# Redesigning an antibody Fv against a TusA family sulfurtransferase

The target is a sulfurtransferase TusA family protein from Polymorphobacter: MTGPTLIDARGLRCPWPVLRLARALRDGASVELLSDDPAAAGEVAAFAAGRGLKIIASESAAGSMRFVVGG

The starting Fv, with heavy chain (HC) and light chain (LC) each numbered sequentially, is: VH: EVQLVESGGGLVQPGGSLRLSCAASGFTLSNYIMHWVRQAPGKGLEWVASINLREDSTSYADSVKGRFTISADTSKNTAYLQMNSLRAEDTAVYYCARGGGYYTPDSPLDTGIYYWGQGTLVTVSS VL: DIQMTQSPSSLSASVGDRVTITCRASQSISDFLAWYQQKPGKAPKLLIYSVDDLQSGVPSRFSGSRSGTDFTLTISSLQPEDFATYYCQQHDEYTNLLTFGQGTKVEIK

Predicted complex (target, then binder):
Amino acid sequence: MTGPTLIDARGLRCPWPVLRLARALRDGASVELLSDDPAAAGEVAAFAAGRGLKIIASESAAGSMRFVVGG
Amino acid sequence: EVQLVESGGGLVQPGGSLRLSCAASGFTLSNYIMHWVRQAPGKGLEWVASINLREDSTSYADSVKGRFTISADTSKNTAYLQMNSLRAEDTAVYYCARGGGYYTPDSPLDTGIYYWGQGTLVTVSS
Amino acid sequence: DIQMTQSPSSLSASVGDRVTITCRASQSISDFLAWYQQKPGKAPKLLIYSVDDLQSGVPSRFSGSRSGTDFTLTISSLQPEDFATYYCQQHDEYTNLLTFGQGTKVEIK
Repeated sequence: MTGPTLIDARGLRCPWPVLRLARALRDGASVELLSDDPAAAGEVAAFAAGRGLKIIASESAAGSMRFVVGG
Repeated sequence: EVQLVESGGGLVQPGGSLRLSCAASGFTLSNYIMHWVRQAPGKGLEWVASINLREDSTSYADSVKGRFTISADTSKNTAYLQMNSLRAEDTAVYYCARGGGYYTPDSPLDTGIYYWGQGTLVTVSS
Repeated sequence: DIQMTQSPSSLSASVGDRVTITCRASQSISDFLAWYQQKPGKAPKLLIYSVDDLQSGVPSRFSGSRSGTDFTLTISSLQPEDFATYYCQQHDEYTNLLTFGQGTKVEIK
């Protein structure tokens, strides 16, 4: 693995950001997710906890959020 | 066990109305996008409408916009399709189907439609 | 709107044949493309989701692939229970519109 796979989910609303995250994690060890859905932090946290994954990074800026998820 | 049971189909004259129901069990309806998909006799599958209760949004195929309304009652775990101004070309078997959803401990995330109802027949004929 | 053009409309094949069915999207779409099998009088059955993810309980002779806007369902060695109609389906996450291909009927030669 040379780094997390980038998934740009900005413009999408629940459940699509987490569905894309889940799909990408099937193929790789970690995923970087970008989202501007206000619900994203809660949805990503619930997904990671339920799958036994870690939120390695979590950053917010200007109405946008960046998560790195893996395990 | 996940189950979807449609009801409310029947024979109706052109210009008439029907309301279809989709009773869901084994999951919480508001955690998923729900769809109505129809199939005219001897024809292919046609998507009709979807509802995302989490985002309070609905979408419709162009062929039914302004005539059909998808809705849900979360207290009854039931989705509905109100069909108004019915036309002969609306004759079909109508399926309720469960789409993508939130993660919950008891729910798989997927992007396909695994759970379908048995279908309810709507016939629009004079 | 995104259209899915499925080909062929029908085909005849023998048990053991390799069968390939194609859906072409009218524009670039995401990986949220699924394949369904439908037998007469029954609801569709999900075979493959997200282009190439095999649904639990579906035999490994079914596979999916993508090249650009072309999506392919392959049955590596056709079995008697595989004679059915197959549909592709995409979900546009941005518009929440769904589109099915028009179907491919696989018949006994």

All structures and binding changes described here are computational predictions, not experimental observations.

## HC T111P and LC H91M

The mutant HC T111P/LC H91M ranks level with the starting design. HC P111 keeps the threonine's contact with target L19 and adds W16, while LC M91 lies against target W16 as the histidine did. Nearby, HC L109 gains target A22 and HC Y103 loses target G50. These small exchanges bring no net benefit, and neither mutation is kept.

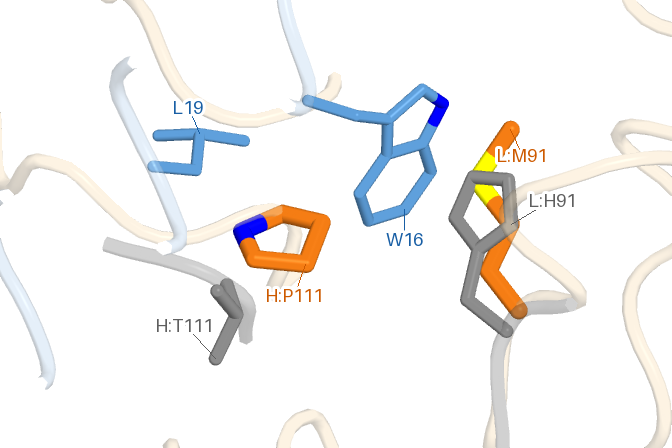
HC T111P and LC H91M beside target W16 and L19, with old side chains in gray, new ones in orange and target residues in blue. Throughout, dashed lines are the polar contacts of just the one model drawn; the description keeps to bonds found in a majority of the models.

## HC G100P and LC H91M

Pairing HC G100P with LC H91M gives a mutant that ranks higher than the start and becomes the best design so far. The glycine only grazed target P15, whereas the proline ring packs against P15, W16 and L19. LC M91 again rests on target W16. Proline plausibly fills a hydrophobic gap and stiffens CDR-H3. It is the likelier contributor, since the previous mutant also had the methionine, though it is not tested alone.

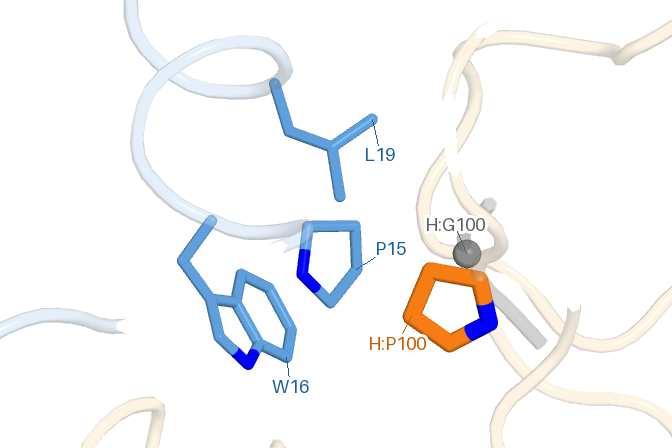
HC G100P with target P15, W16 and L19.

## HC T111P and LC M91H

HC T111P with the reversion LC M91H leaves the ranking essentially unchanged, and neither is adopted. This time HC P111 has no stable contact, where threonine touched target L19. LC H91 takes over the methionine's packing on target W16, which suggests that either side chain can cover the indole.

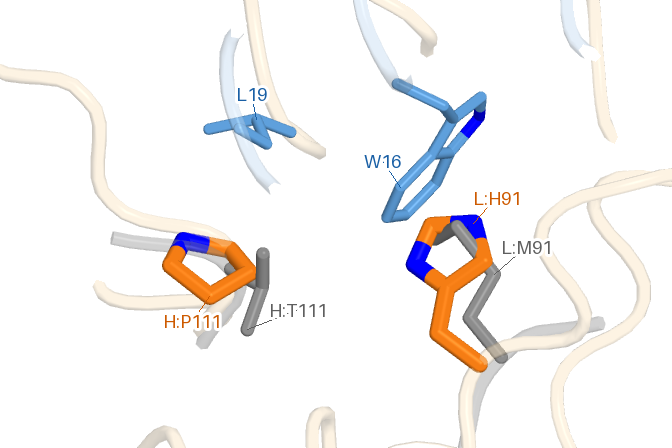
HC T111P and LC M91H near target W16 and L19.

## HC D110V/T111P and LC D53E

The triple mutant HC D110V/T111P with LC D53E ranks higher, and all three mutations carry forward. Locally, little changes: HC 110 still only brushes target L19, HC P111 packs on it, and LC E53 preserves the salt bridge and packing with target R26. The gains lie elsewhere, as HC Y103 forms a backbone hydrogen bond with target E43 and HC L109 reaches target V18. Removing a charge beside a hydrophobic patch may help CDR-H3 settle, but the contributions cannot be separated.

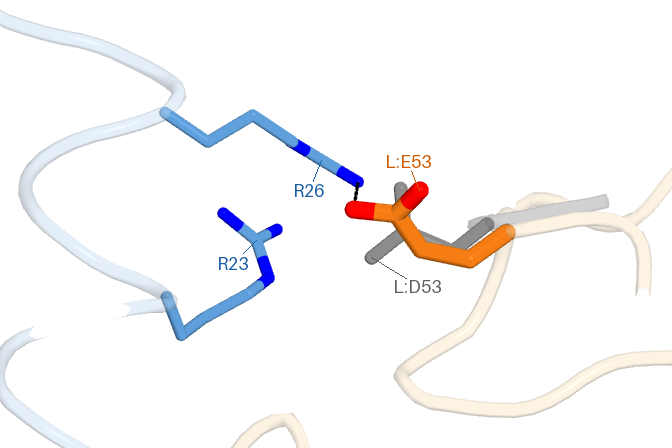
LC D53E with target R23 and R26.

## LC S50K/D52E

LC S50K/D52E ranks far lower than the best design so far and is dropped. LC S50 sat at the edge of target R23 and R26, and LC D52 formed a salt bridge with R26. The mutant cannot be placed reliably on the target, so its contacts are unknown. Repulsion between the lysine and the two arginines is a reasonable guess, though the longer acid could also fit poorly.

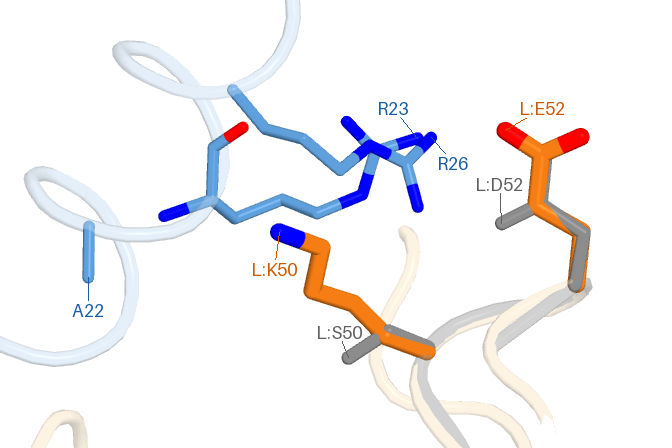
LC S50K/D52E overlaid on the earlier design's pose, with target A22, R23 and R26.

## HC Y102L and LC E93Y

With HC Y102L and LC E93Y, the design ranks much lower, and both are discarded. HC L102 still touches target E43 but loses the tyrosine's contact with C14. LC Y93 packs on target L12, W16 and R20 and hydrogen bonds to R20, yet gives up the glutamate's salt bridge to R20 and its backbone hydrogen bond with W16. Extra packing may be a poor substitute for charge pairing, although either mutation could be responsible.

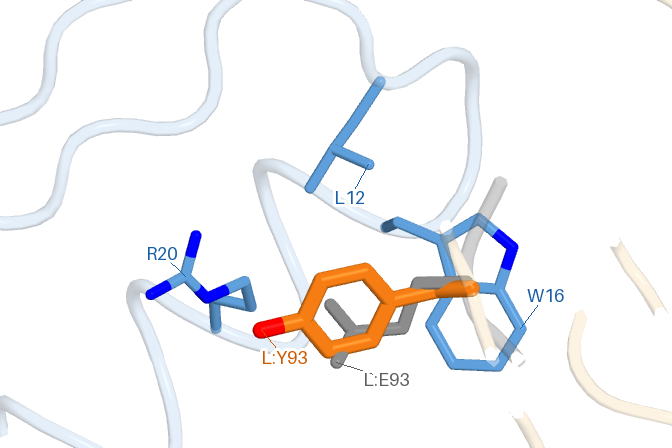
LC E93Y with target L12, W16 and R20.

## LC S50F/N96V

The mutant LC S50F/N96V ranks lower and is set aside. LC F50 packs on target R23, which the serine scarcely reached, but LC F32 loses that same arginine, so one contact replaces another. Meanwhile, LC V96 has no polar side chain to maintain the asparagine's hydrogen bond to target W16 and makes no lasting contact. That lost bond is a plausible cost.

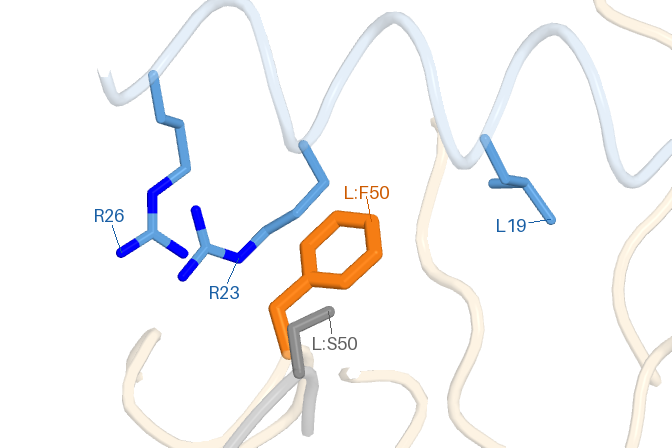
LC S50F with target L19, R23 and R26.

## HC Y102L and LC F32L

Combining HC Y102L with LC F32L ranks far lower, so the best design so far stands. LC F32 spanned target W16, L19, R20 and R23, while leucine reaches only W16. HC L102 once more loses target C14. New salt bridges, from HC R54 to target E43 and LC D52 to target R23, do not rescue the mutant. A broad ring probably suits LC 32 because it can cover both hydrophobic side chains and arginine stems.

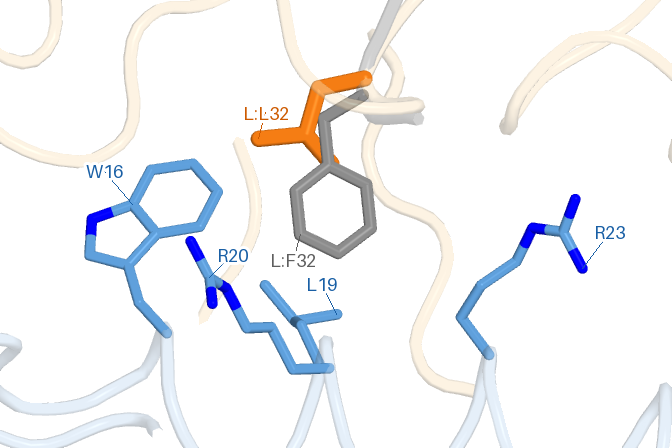
LC F32L with target W16, L19, R20 and R23.

## HC Y103R and LC Y94L

HC Y103R/LC Y94L ranks lower and is not retained. HC Y103 packed on target A46 and F47 and made a backbone hydrogen bond with E43. The arginine loses these and only skims E43, despite its complementary charge. LC L94 holds target L12 but lets go of G11. Both replacements shed packing, which may explain the decline.

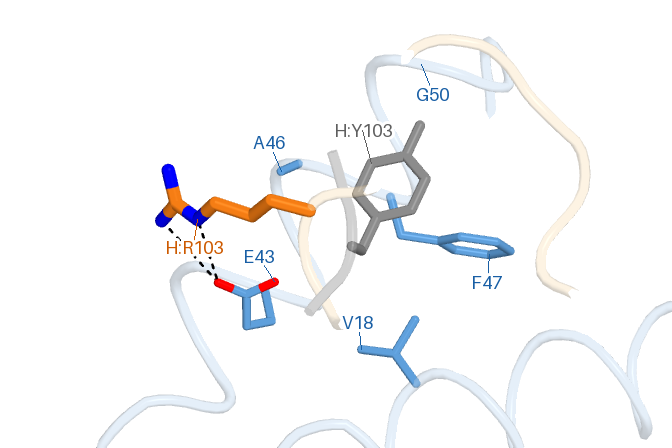
HC Y103R with target V18, E43, A46, F47 and G50.

## LC E53D/L97M

The ranking barely moves for LC E53D/L97M, and the best design so far is unchanged. LC D53 packs and pairs with target R26 just as glutamate does, and neither residue at LC 97 makes a consistent target contact. Either acid seems adequate at LC 53, hinting that the earlier triple mutant owed more to its heavy chain mutations.

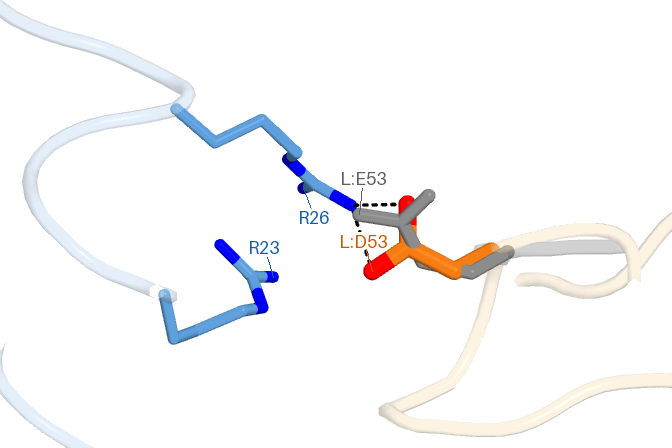
LC E53D with target R23 and R26.

## HC Y103K and LC D52Y

The mutant HC Y103K/LC D52Y ranks far lower and is rejected. HC K103 makes no stable contact, abandoning the tyrosine's interactions with target E43, A46 and F47. LC Y52 forfeits the salt bridge to target R26 and only grazes R23. Two separate anchors disappear together. Like arginine, lysine appears ill suited to the nonpolar surface around target F47.

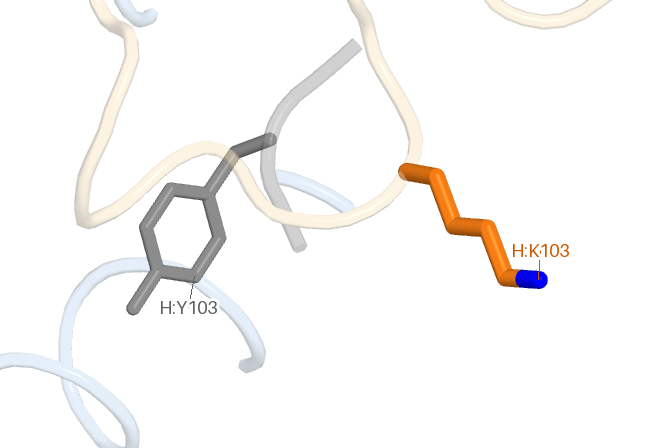
HC Y103K, with the old binder overlaid on the new pose and no target residue near enough to be drawn.

## HC G101F/Y103T and LC N96I

HC G101F/Y103T together with LC N96I ranks much lower, and none is kept. HC F101 makes little more of target P15 than glycine did, and neighboring HC P100 loses its packing there. LC I96 gives up the hydrogen bond to target W16. HC T103, however, preserves the tyrosine's contacts and adds a hydrogen bond to target E43. Suspicion therefore falls on the bulk at HC 101 or the lost polarity at LC 96, without clearing the threonine.

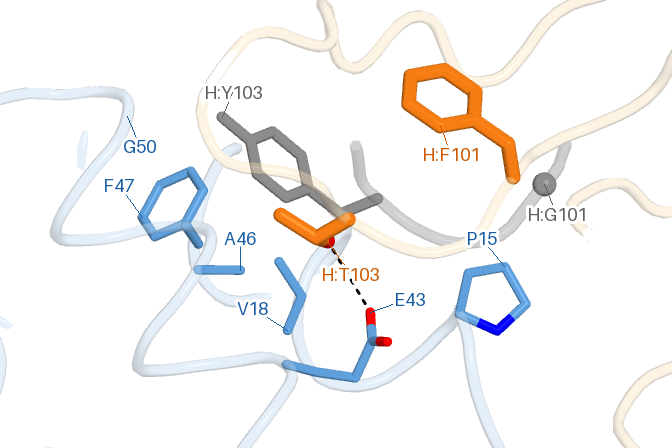
HC G101F/Y103T with target P15, V18, E43, A46, F47 and G50.

## HC Y102H and LC L97K

The pair HC Y102H/LC L97K ranks higher and becomes the best design so far. HC H102 keeps the tyrosine's packing on target C14 but loses E43 in this model, and LC K97 stays out of steady contact, as the leucine did. The contacts do not explain the improvement, and neither mutation can be credited individually.

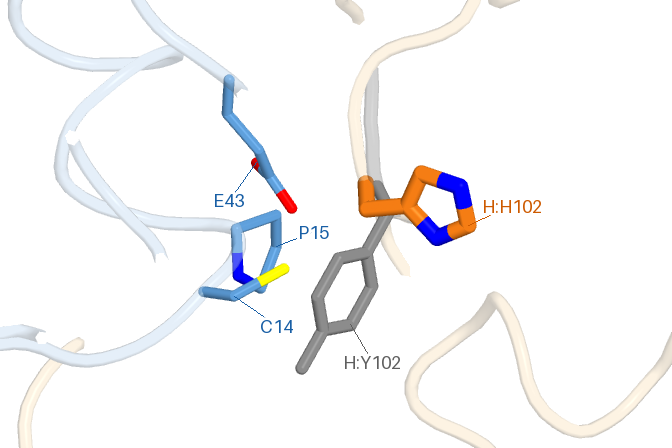
HC Y102H with target C14, P15 and E43.

## HC G101R and LC S50V/E93Y

Adding HC G101R and LC S50V/E93Y produces a mutant that ranks far lower and goes no further. HC R101 remains at the fringe of target P15, while LC V50 gains packing on target R23. LC Y93 again trades the salt bridge with target R20 for a hydrogen bond and wider packing. Its neighbor LC Y94 loses target G11 and L12, and HC P111 loses target L19. The larger side chains may be displacing useful contacts around them.

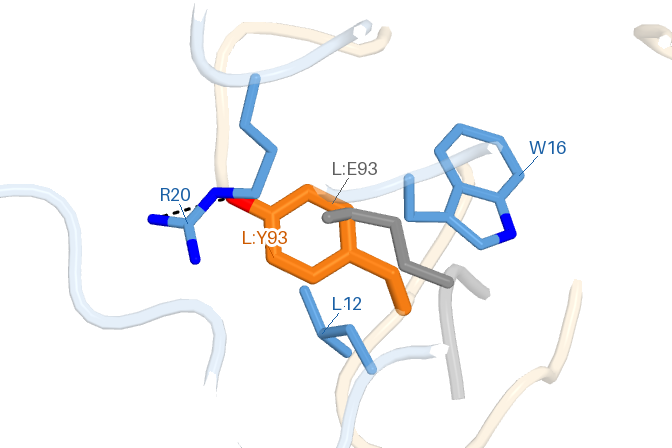
LC E93Y with target L12, W16 and R20.

## HC L109F and LC F32W

The mutant HC L109F/LC F32W ranks higher, and both mutations join the best design so far. HC F109 retains the leucine's contacts with target L19 and F47 and also covers V18. LC W32 lays a larger ring over the same target W16, L19, R20 and R23. HC Y103 shifts from target A46 toward G50 and R51. Enlarging side chains that already pack well probably fills the interface more completely, though their separate shares are unknown.

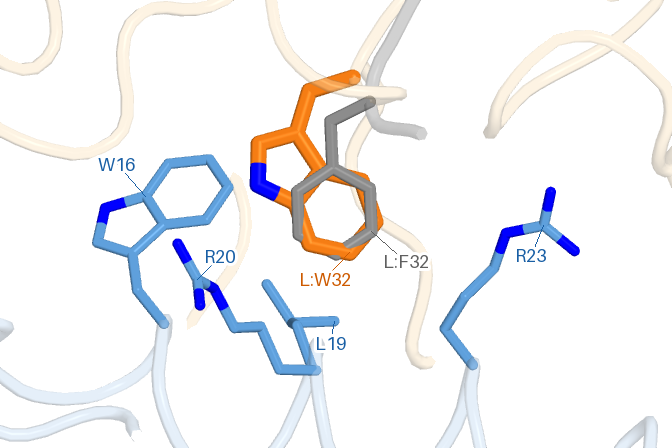
LC F32W with target W16, L19, R20 and R23.

## HC Y103F and LC D31I

HC Y103F with LC D31I ranks far lower, and neither is carried forward. HC F103 still packs on target F47 and G50, exchanging R51 for A46. LC I31 replaces a salt bridge to target R23 with simple packing, and LC W32 loses that arginine too. The lost charge pair is an appealing explanation, but the missing tyrosine hydroxyl may also matter.

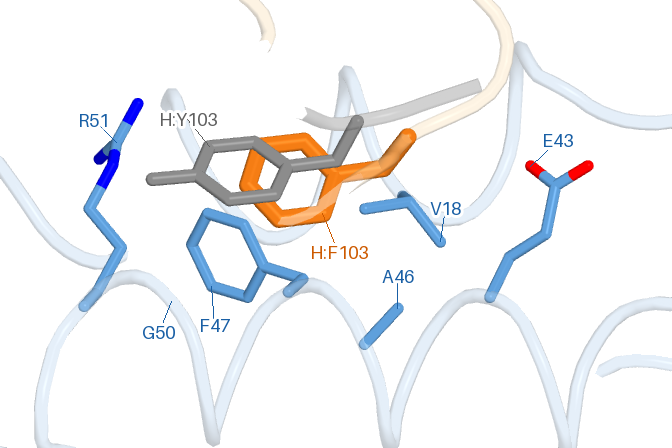
HC Y103F with target V18, E43, A46, F47, G50 and R51.

## HC I33L/P100S

The double mutant HC I33L/P100S ranks lower and is dropped. HC L33 matches the isoleucine's packing on target P15 and W16. HC S100 keeps only target W16, losing P15 and L19, and HC Y103 slips off target G50 and R51. Together with the earlier gain on replacing glycine, this supports proline at HC 100, although neither comparison isolates it.

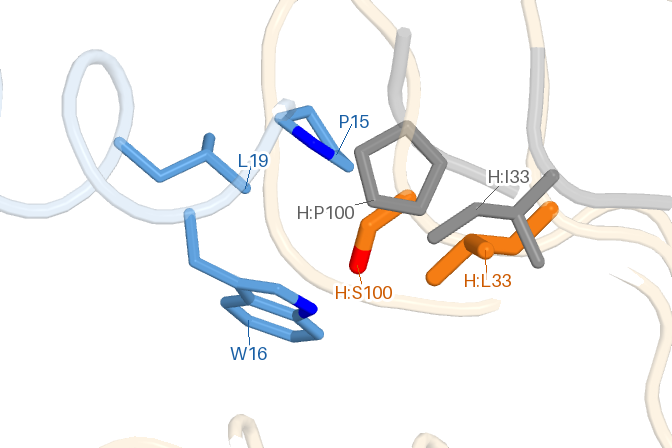
HC I33L/P100S with target P15, W16 and L19.

## LC D52S/D92L/E93Y

LC D52S/D92L/E93Y ranks far lower and is not adopted. It removes three acids: LC D52 paired with target R26, LC E93 paired with target R20, and LC D92 lay at the margin of target W16. No dependable binding pose emerges, so new contacts cannot be described. Losing so much negative charge opposite an arginine-rich helix is a likely cause.

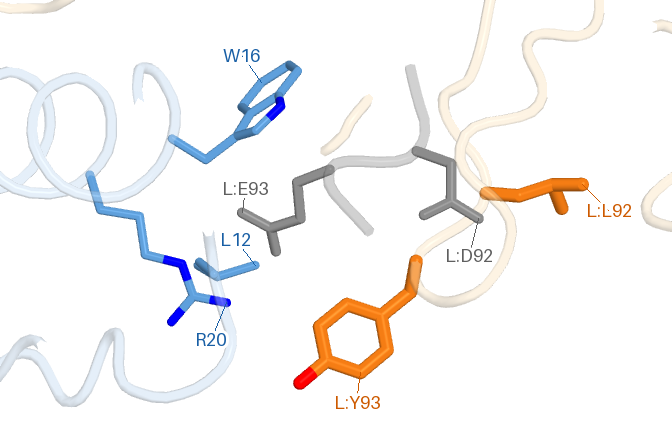
LC D92L/E93Y overlaid on the earlier design's pose, with target L12, W16 and R20.

## The final design and what the target favors

The best design overall is the one obtained with HC L109F/LC F32W. It carries HC G100P/Y102H/L109F/D110V/T111P and LC F32W/D53E/H91M/L97K, and ranks far higher than the start, with a confidently predicted interface.

Its sequence is: VH: EVQLVESGGGLVQPGGSLRLSCAASGFTLSNYIMHWVRQAPGKGLEWVASINLREDSTSYADSVKGRFTISADTSKNTAYLQMNSLRAEDTAVYYCARGPGHYTPDSPFVPGIYYWGQGTLVTVSS VL: DIQMTQSPSSLSASVGDRVTITCRASQSISDWLAWYQQKPGKAPKLLIYSVDELQSGVPSRFSGSRSGTDFTLTISSLQPEDFATYYCQQMDEYTNKLTFGQGTKVEIK

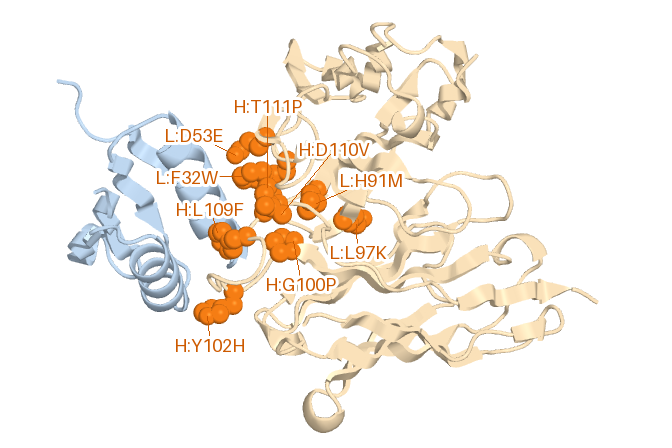
The final complex, with the target in pale blue, the binder in pale orange and side chains that differ from the start as orange spheres.

The predictions favor close hydrophobic packing over target P15, W16, V18, L19 and F47. Proline suits HC 100, large aromatics suit HC 109 and LC 32, and HC I33 and P111 complete the cover. LC 91 accepts methionine or histidine against target W16, while LC N96 supplies a hydrogen bond to it.

Around this core, the predictions favor acids facing the target's arginines: LC E93 for R20, LC D31 for R23, LC D52 for R26, and either acid at LC 53 for R23 and R26. On the other flank, HC Y103 packs on target F47, G50 and R51. Target E43 pairs with HC R54 and, in the final model, hydrogen bonds to HC H102.

The changes to avoid, inferred from mutants that each carry several mutations, are removing those acids, placing lysine at LC 50, putting leucine at LC 32 or HC 102, adding bulk at HC 101, making LC 96 nonpolar and replacing HC Y103. Above all, the predictions favor extra packing where it leaves the existing salt bridges and hydrogen bonds intact.